# Side chains at the interface of a minibinder and a Rhizobium DUF2293 protein

A phenylalanine near the start of a target helix stands out at this site, its ring surrounded by aromatic and aliphatic side chains of the starting binder. The target is a DUF2293 domain-containing protein from Rhizobium, and the binder is a helical minibinder of 74 residues.

Target sequence: MPKYTVDKVSDHIRKHHPRCPEFAVNFFAAEVAKKKWRGASIGKAVGITMQNYLRHNMTRYEGLLLAGVSREDARRLVKPKIDRMIRSWR

Starting binder sequence: MITKEQLIEIVRDVVKDDPDLADKAEEYIRENKGSIEDAIDNVHLYLGFVGKLLGDVESAAEKAEAIFERLEKQ

Folding the sequences together gives this model.
Amino acid sequence: MPKYTVDKVSDHIRKHHPRCPEFAVNFFAAEVAKKKWRGASIGKAVGITMQNYLRHNMTRYEGLLLAGVSREDARRLVKPKIDRMIRSWR
Amino acid sequence: MITKEQLIEIVRDVVKDDPDLADKAEEYIRENKGSIEDAIDNVHLYLGFVGKLLGDVESAAEKAEAIFERLEKQ
């Protein structure tokens, strides 16, 4: 089960998300490198890590859950903002 | 809408008790090559990262809310 190095992940993020600020590159690379990834390419691992972080920390996701919105619906409602932020890094 | 200078002023006021955080946040606002909306998002992101790394997520959320409240009044 591969565990990606911080340097390898950082290089991947800089290549595919060139507008991602360096502090975020460093943070996301560290988060990816903490895990062993089963069946996920480095790009998939980065994408999952970015999406999970943004959902919980940059959207109303948790507030929607507290308001009684289902997990599935809450994820759907906040996905456009997550996608927009990640796209802004391309 | 607001300028980078106005954003820096708001952020520095909100985080005035932490000069190192204020300096880094200003640096990232000035380095931002995107829109002012991107700069606001990046400050929010940076405060979240610092809160998570220091184990002080509630304080980071309070600062972000204060910044957004101030921005709404612009």

At the outset, the binder's third helix lies across a largely hydrophobic target surface that includes F23, F27, Y53, M58, M85 and W89. Binder Y28, from the second helix, also reaches target F23. Each step alters the working design, the best one so far, and is compared with it. All structures and outcomes here are computed predictions, not measurements.

## 1. D41S

Binder D41, in the third helix, rests against target M85. With serine in its place, the modelled interface deteriorates. S41 has no steady contact with the target, so the cost may come from lost reach, lost charge or both. D41 stays.

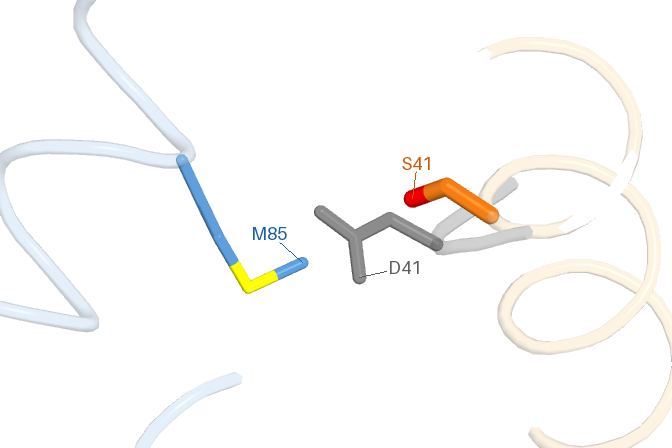
D41S beside target M85, with the old side chain in gray, the new one in orange and the target in blue. Here and below, any dashes link polar atoms that lie close in one sampled model; some don't hold up in repeat predictions, and the text doesn't count them.

## 2. L45Y

One turn along, binder L45 sits among target F23, Y53, M58 and W89. When it becomes tyrosine, the modelled interface deteriorates sharply. The binder can no longer be placed with confidence, so its new contacts are unknown. A rigid ring with a polar tip is probably too much for this hydrophobic pocket, and leucine is kept.

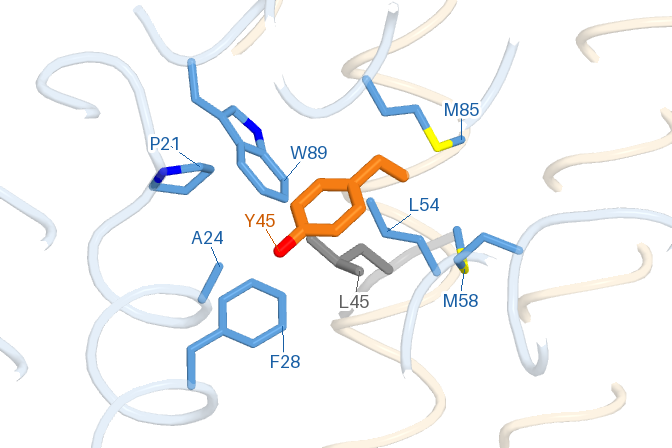
L45Y among target P21, A24, F28, L54, M58, M85 and W89.

## 3. D41L

Leucine replaces binder D41, the neighbour of target M85. The modelled interface deteriorates severely, and the substitution is dropped. No reliable binding arrangement emerges. Leucine branches much as aspartate does but is nonpolar, which suggests that polarity or charge matters here.

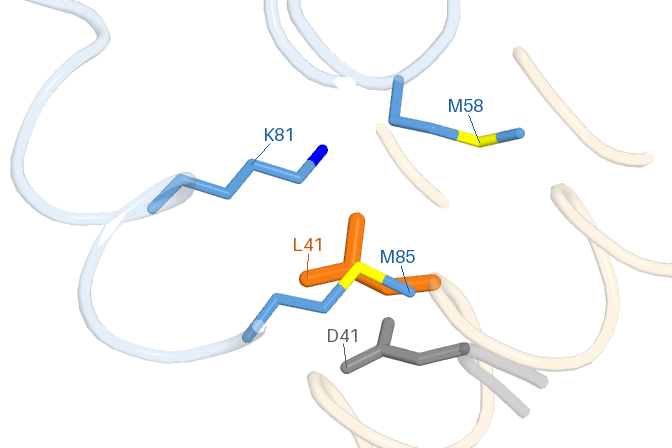
D41L with target M58, K81 and M85.

## 4. D41M

Binder D41, still against target M85, now becomes a flexible methionine. The modelled interface deteriorates, although M41 also touches M85. That contact alone is evidently not enough. Since serine, leucine and methionine all fall short, the carboxylate may be what counts, perhaps through attraction to nearby target K81, though no salt bridge is seen. The working design retains D41.

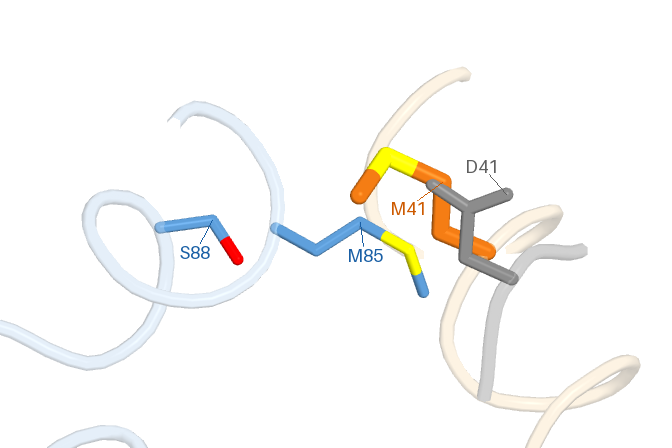
D41M near target M85 and S88.

## 5. L53F

Binder L53, farther along the third helix, leans on target F27. Substituting phenylalanine leaves the modelled interface about the same. F53 finds no steady partner, so the contact from this position seems to contribute little. L53 remains.

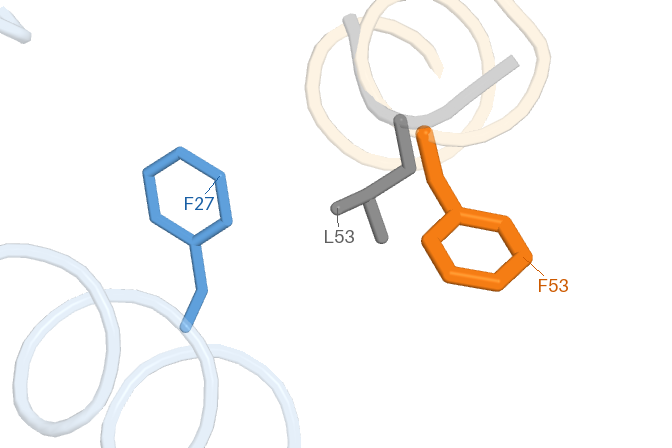
L53F next to target F27.

## 6. L45V

Valine takes the place of binder L45 amid target F23, Y53, M58 and W89. The modelled interface deteriorates greatly, and the prediction gives no dependable placement for the binder. Valine is shorter, branches close to the backbone and probably cannot fill the pocket. Together with the tyrosine result, this points to a close shape match for leucine, which stays.

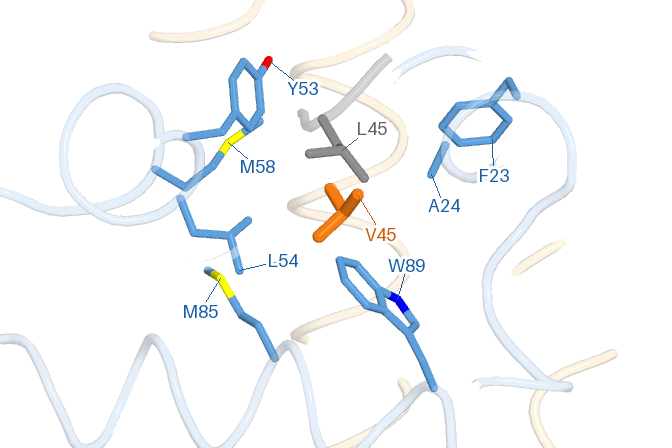
L45V surrounded by target F23, A24, Y53, L54, M58, M85 and W89.

## 7. F49A

Binder F49 touches target F23, A24, F27, F28 and Y53, and its backbone forms a hydrogen bond with Y53. Cut back to alanine, it leaves the modelled interface essentially unchanged. A49 keeps only the F27 contact and the backbone hydrogen bond. Despite its many neighbours, the phenyl ring appears to bring little net benefit. Alanine is not adopted.

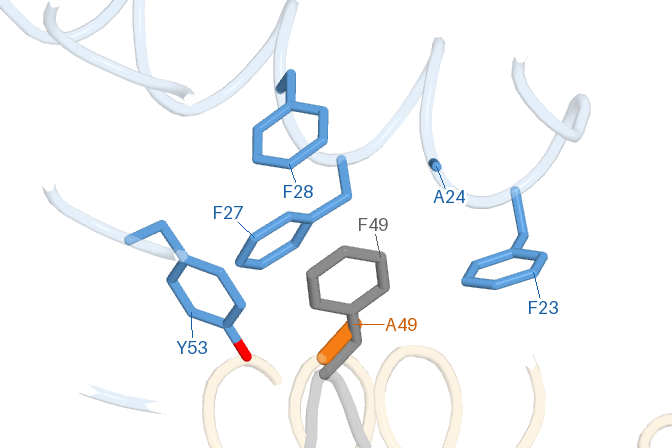
F49A facing target F23, A24, F27, F28 and Y53.

## 8. F49Y

The same binder ring, lying against target F23, A24, F27, F28 and Y53, receives a hydroxyl group. The modelled interface improves, and F49Y enters the working design.

Y49 touches just F23 and F27, and the backbone hydrogen bond is gone. Elsewhere, binder Y28 and N42 now meet target P21, and N42 forms a hydrogen bond with target W89. A hydroxyl is costly to bury without a partner, so the ring may settle differently and let the binder shift toward these residues. An indirect gain would also fit the indifference to alanine.

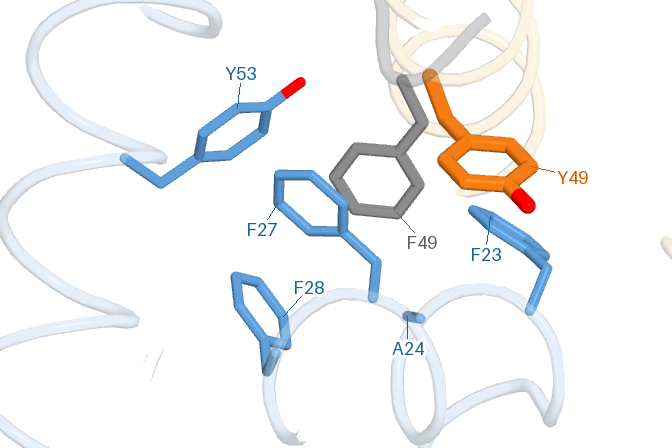
F49Y with target F23, A24, F27, F28 and Y53.

## 9. K52M

Binder K52, which began against target F27, lies against target Y53 in the working design. On changing it to methionine, the modelled interface deteriorates. M52 touches both F27 and Y53, so lost packing does not explain the result. Lysine's charged tip may suit this position better than a wholly nonpolar chain, and K52 is retained.

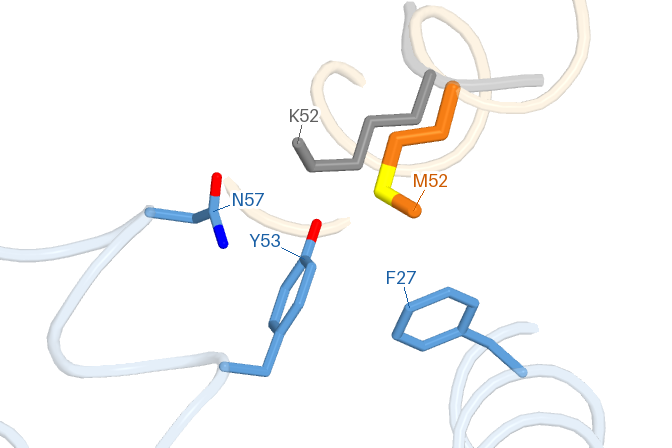
K52M beside target F27, Y53 and N57.

## 10. L45M/Y49R

Methionine replaces binder L45 in the pocket of target F23, Y53, M58 and W89, while arginine replaces binder Y49 against target F23 and F27. The modelled interface deteriorates markedly, and neither substitution is kept. The binder's position becomes uncertain. A poorer pocket fit or a charge beside the aromatic rings could be responsible, but this step cannot separate them.

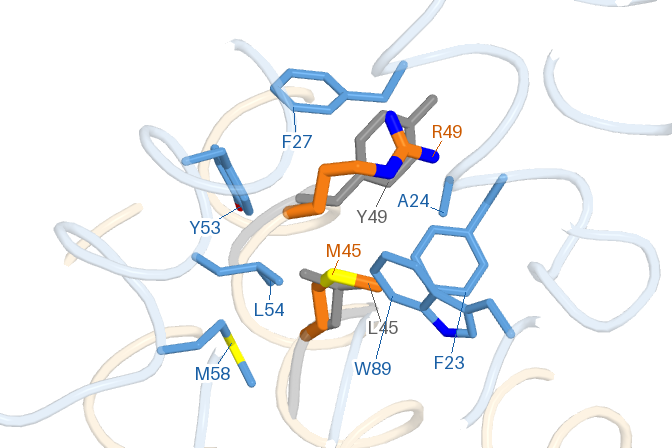
L45M/Y49R with target F23, A24, F27, Y53, L54, M58 and W89.

## 11. A64V

Binder A64, in the fourth helix, has no steady contact with the target. With valine there, the modelled interface improves, and A64V is carried forward. V64 has no steady target partner either, so contacts do not explain the gain. A change in the binder's own packing is one possibility.

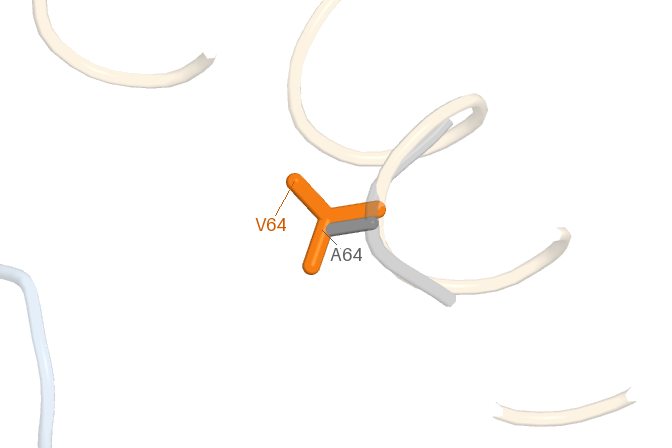
A64V, with no target residue close enough to be drawn.

## 12. E27K/G48V

Binder E27, in the second helix, makes no lasting target contact, and binder G48, in the third, only grazes target Y53. They become lysine and valine. The modelled interface improves, and both substitutions join the working design.

K27 remains without a target partner, but V48 nestles against target N57 and M58, and binder K52 gains contact with N57. Valine plausibly fills space that glycine left empty. Neither substitution is tested alone, however, so the charge reversal at position 27 may also contribute.

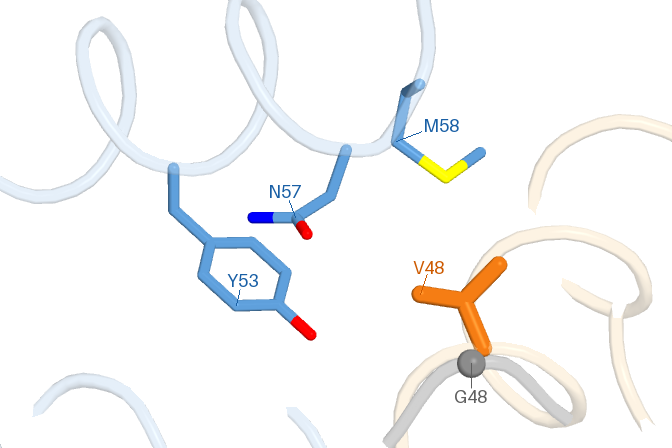
G48V next to target Y53, N57 and M58.

## 13. Y46F

This substitution removes the hydroxyl from binder Y46, which lies against target F23. The modelled interface holds about level. F46 preserves the contact, suggesting that the ring does the work and the hydroxyl is dispensable. The working design keeps Y46.

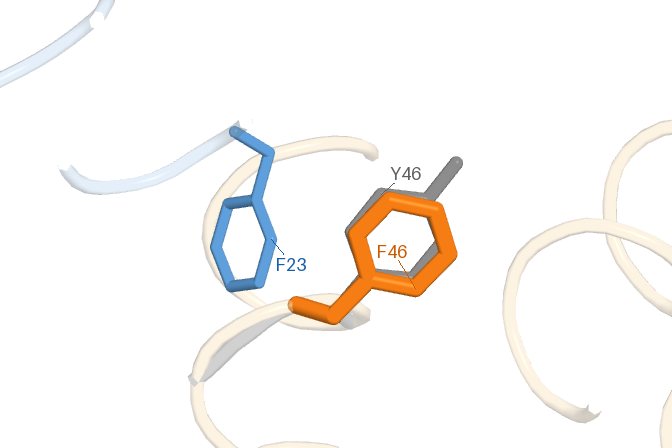
Y46F beside target F23.

## 14. K33Y/N42M

Binder K33, in a loop, brushes target R19, while binder N42 touches target P21 and hydrogen-bonds to target W89. With tyrosine and methionine in their places, the modelled interface deteriorates.

Y33 still only skims R19. M42 contacts target P21 and F23 but loses the hydrogen bond. Depriving the tryptophan of its polar partner is a plausible cause, though K33Y cannot be ruled out. Both substitutions are discarded.

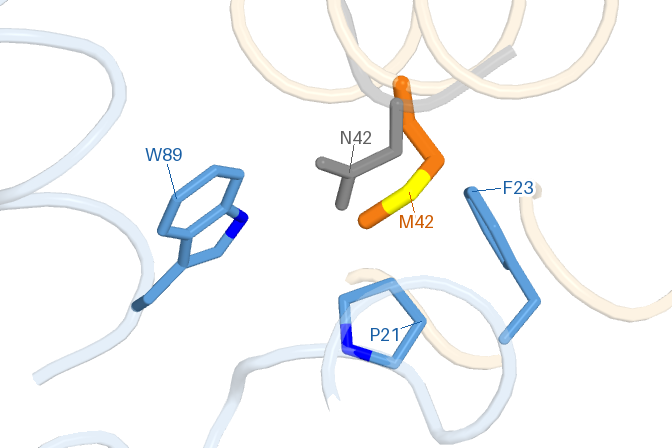
N42M with target P21, F23 and W89.

## 15. E9A

Binder E9 belongs to the first helix and has no steady target partner. Replacing it with alanine makes no appreciable difference to the modelled interface. A9 is likewise away from the target, which probably explains the tolerance. E9 stays.

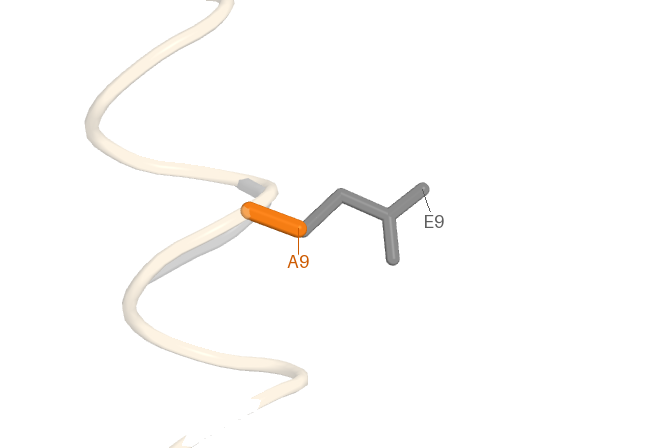
E9A, with no target residue near enough to show.

## 16. E65K

Lysine reverses the charge of binder E65, a fourth-helix residue that does not engage the target. The modelled interface is much as before. K65 gains no contact, and its charge is probably too remote to matter. The substitution is not taken up.

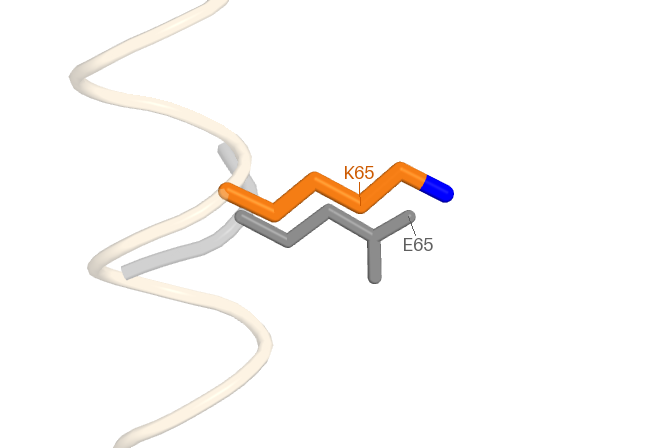
E65K, with no target residue within drawing range.

## 17. Y46R

Arginine replaces the ring of binder Y46 beside target F23. The modelled interface deteriorates steeply. R46 still touches F23, but binder Y28 loses its contact with target P21. Because phenylalanine is tolerated here, the position seems to need an uncharged aromatic ring, perhaps to support the neighbouring packing as well. Y46 is kept.

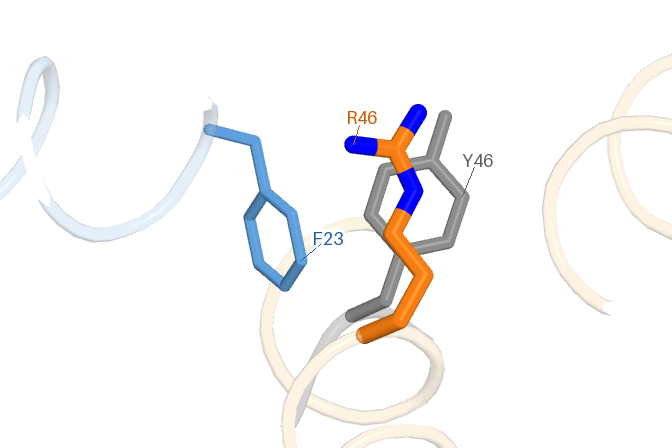
Y46R beside target F23.

## 18. H44Q

Binder H44, in the third helix, rests on target M58. When it becomes glutamine, the modelled interface deteriorates. Q44 makes only glancing contact with M58, so the flat imidazole ring probably offers the methionine a better surface than a flexible amide does. H44 remains.

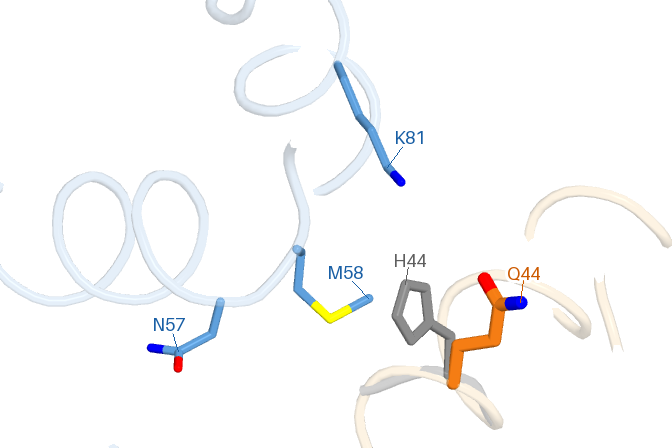
H44Q near target N57, M58 and K81.

## The final design

The best design is the one from step 12, carrying E27K/G48V/F49Y/A64V. Its modelled interface improves greatly on that of the starting binder and is predicted with confidence.

Final binder sequence: MITKEQLIEIVRDVVKDDPDLADKAEKYIRENKGSIEDAIDNVHLYLVYVGKLLGDVESAAEKVEAIFERLEKQ

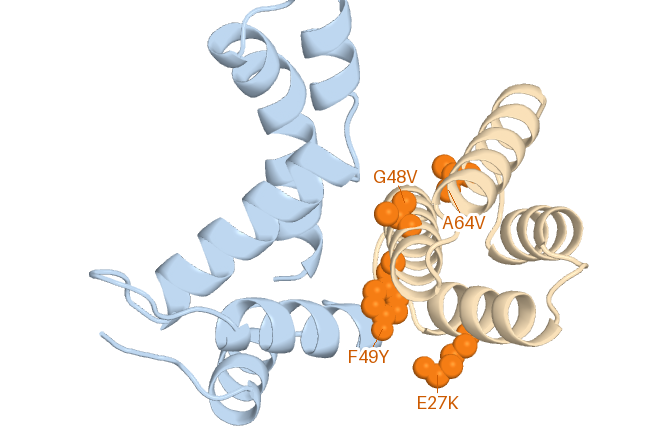
The whole final complex, with the target in pale blue, the binder in pale orange and the side chains that differ from the start as orange spheres.

## What this target wants from a binder

The predictions favor a helix laid across the target's aromatic and methionine-rich surface, with binder L45 in the pocket formed by target F23, Y53, M58 and W89. Around target F23, they favor an aromatic ring at binder position 46, either tyrosine or phenylalanine, and tyrosine at position 49, which also meets target F27. Binder Y28 completes this cluster, although it is never varied.

Beside the pocket, the favored design sets binder H44 against target M58 and binder V48 against target N57 and M58. It also keeps polar side chains: binder D41 by target M85, binder N42 hydrogen-bonded to target W89, and binder K52 lying along target Y53 and hydrogen-bonded to target N57. Binder V64 helps without a steady target contact, while K27 and V48 are supported only as a pair.

On the binder, the predictions disfavor tyrosine or valine at 45, arginine at 46, glutamine at 44, methionine at 52, and serine, leucine or methionine at 41, along with the pairs L45M/Y49R and K33Y/N42M. Although the site is largely hydrophobic, they favor a closely fitted nonpolar centre with its polar neighbours preserved.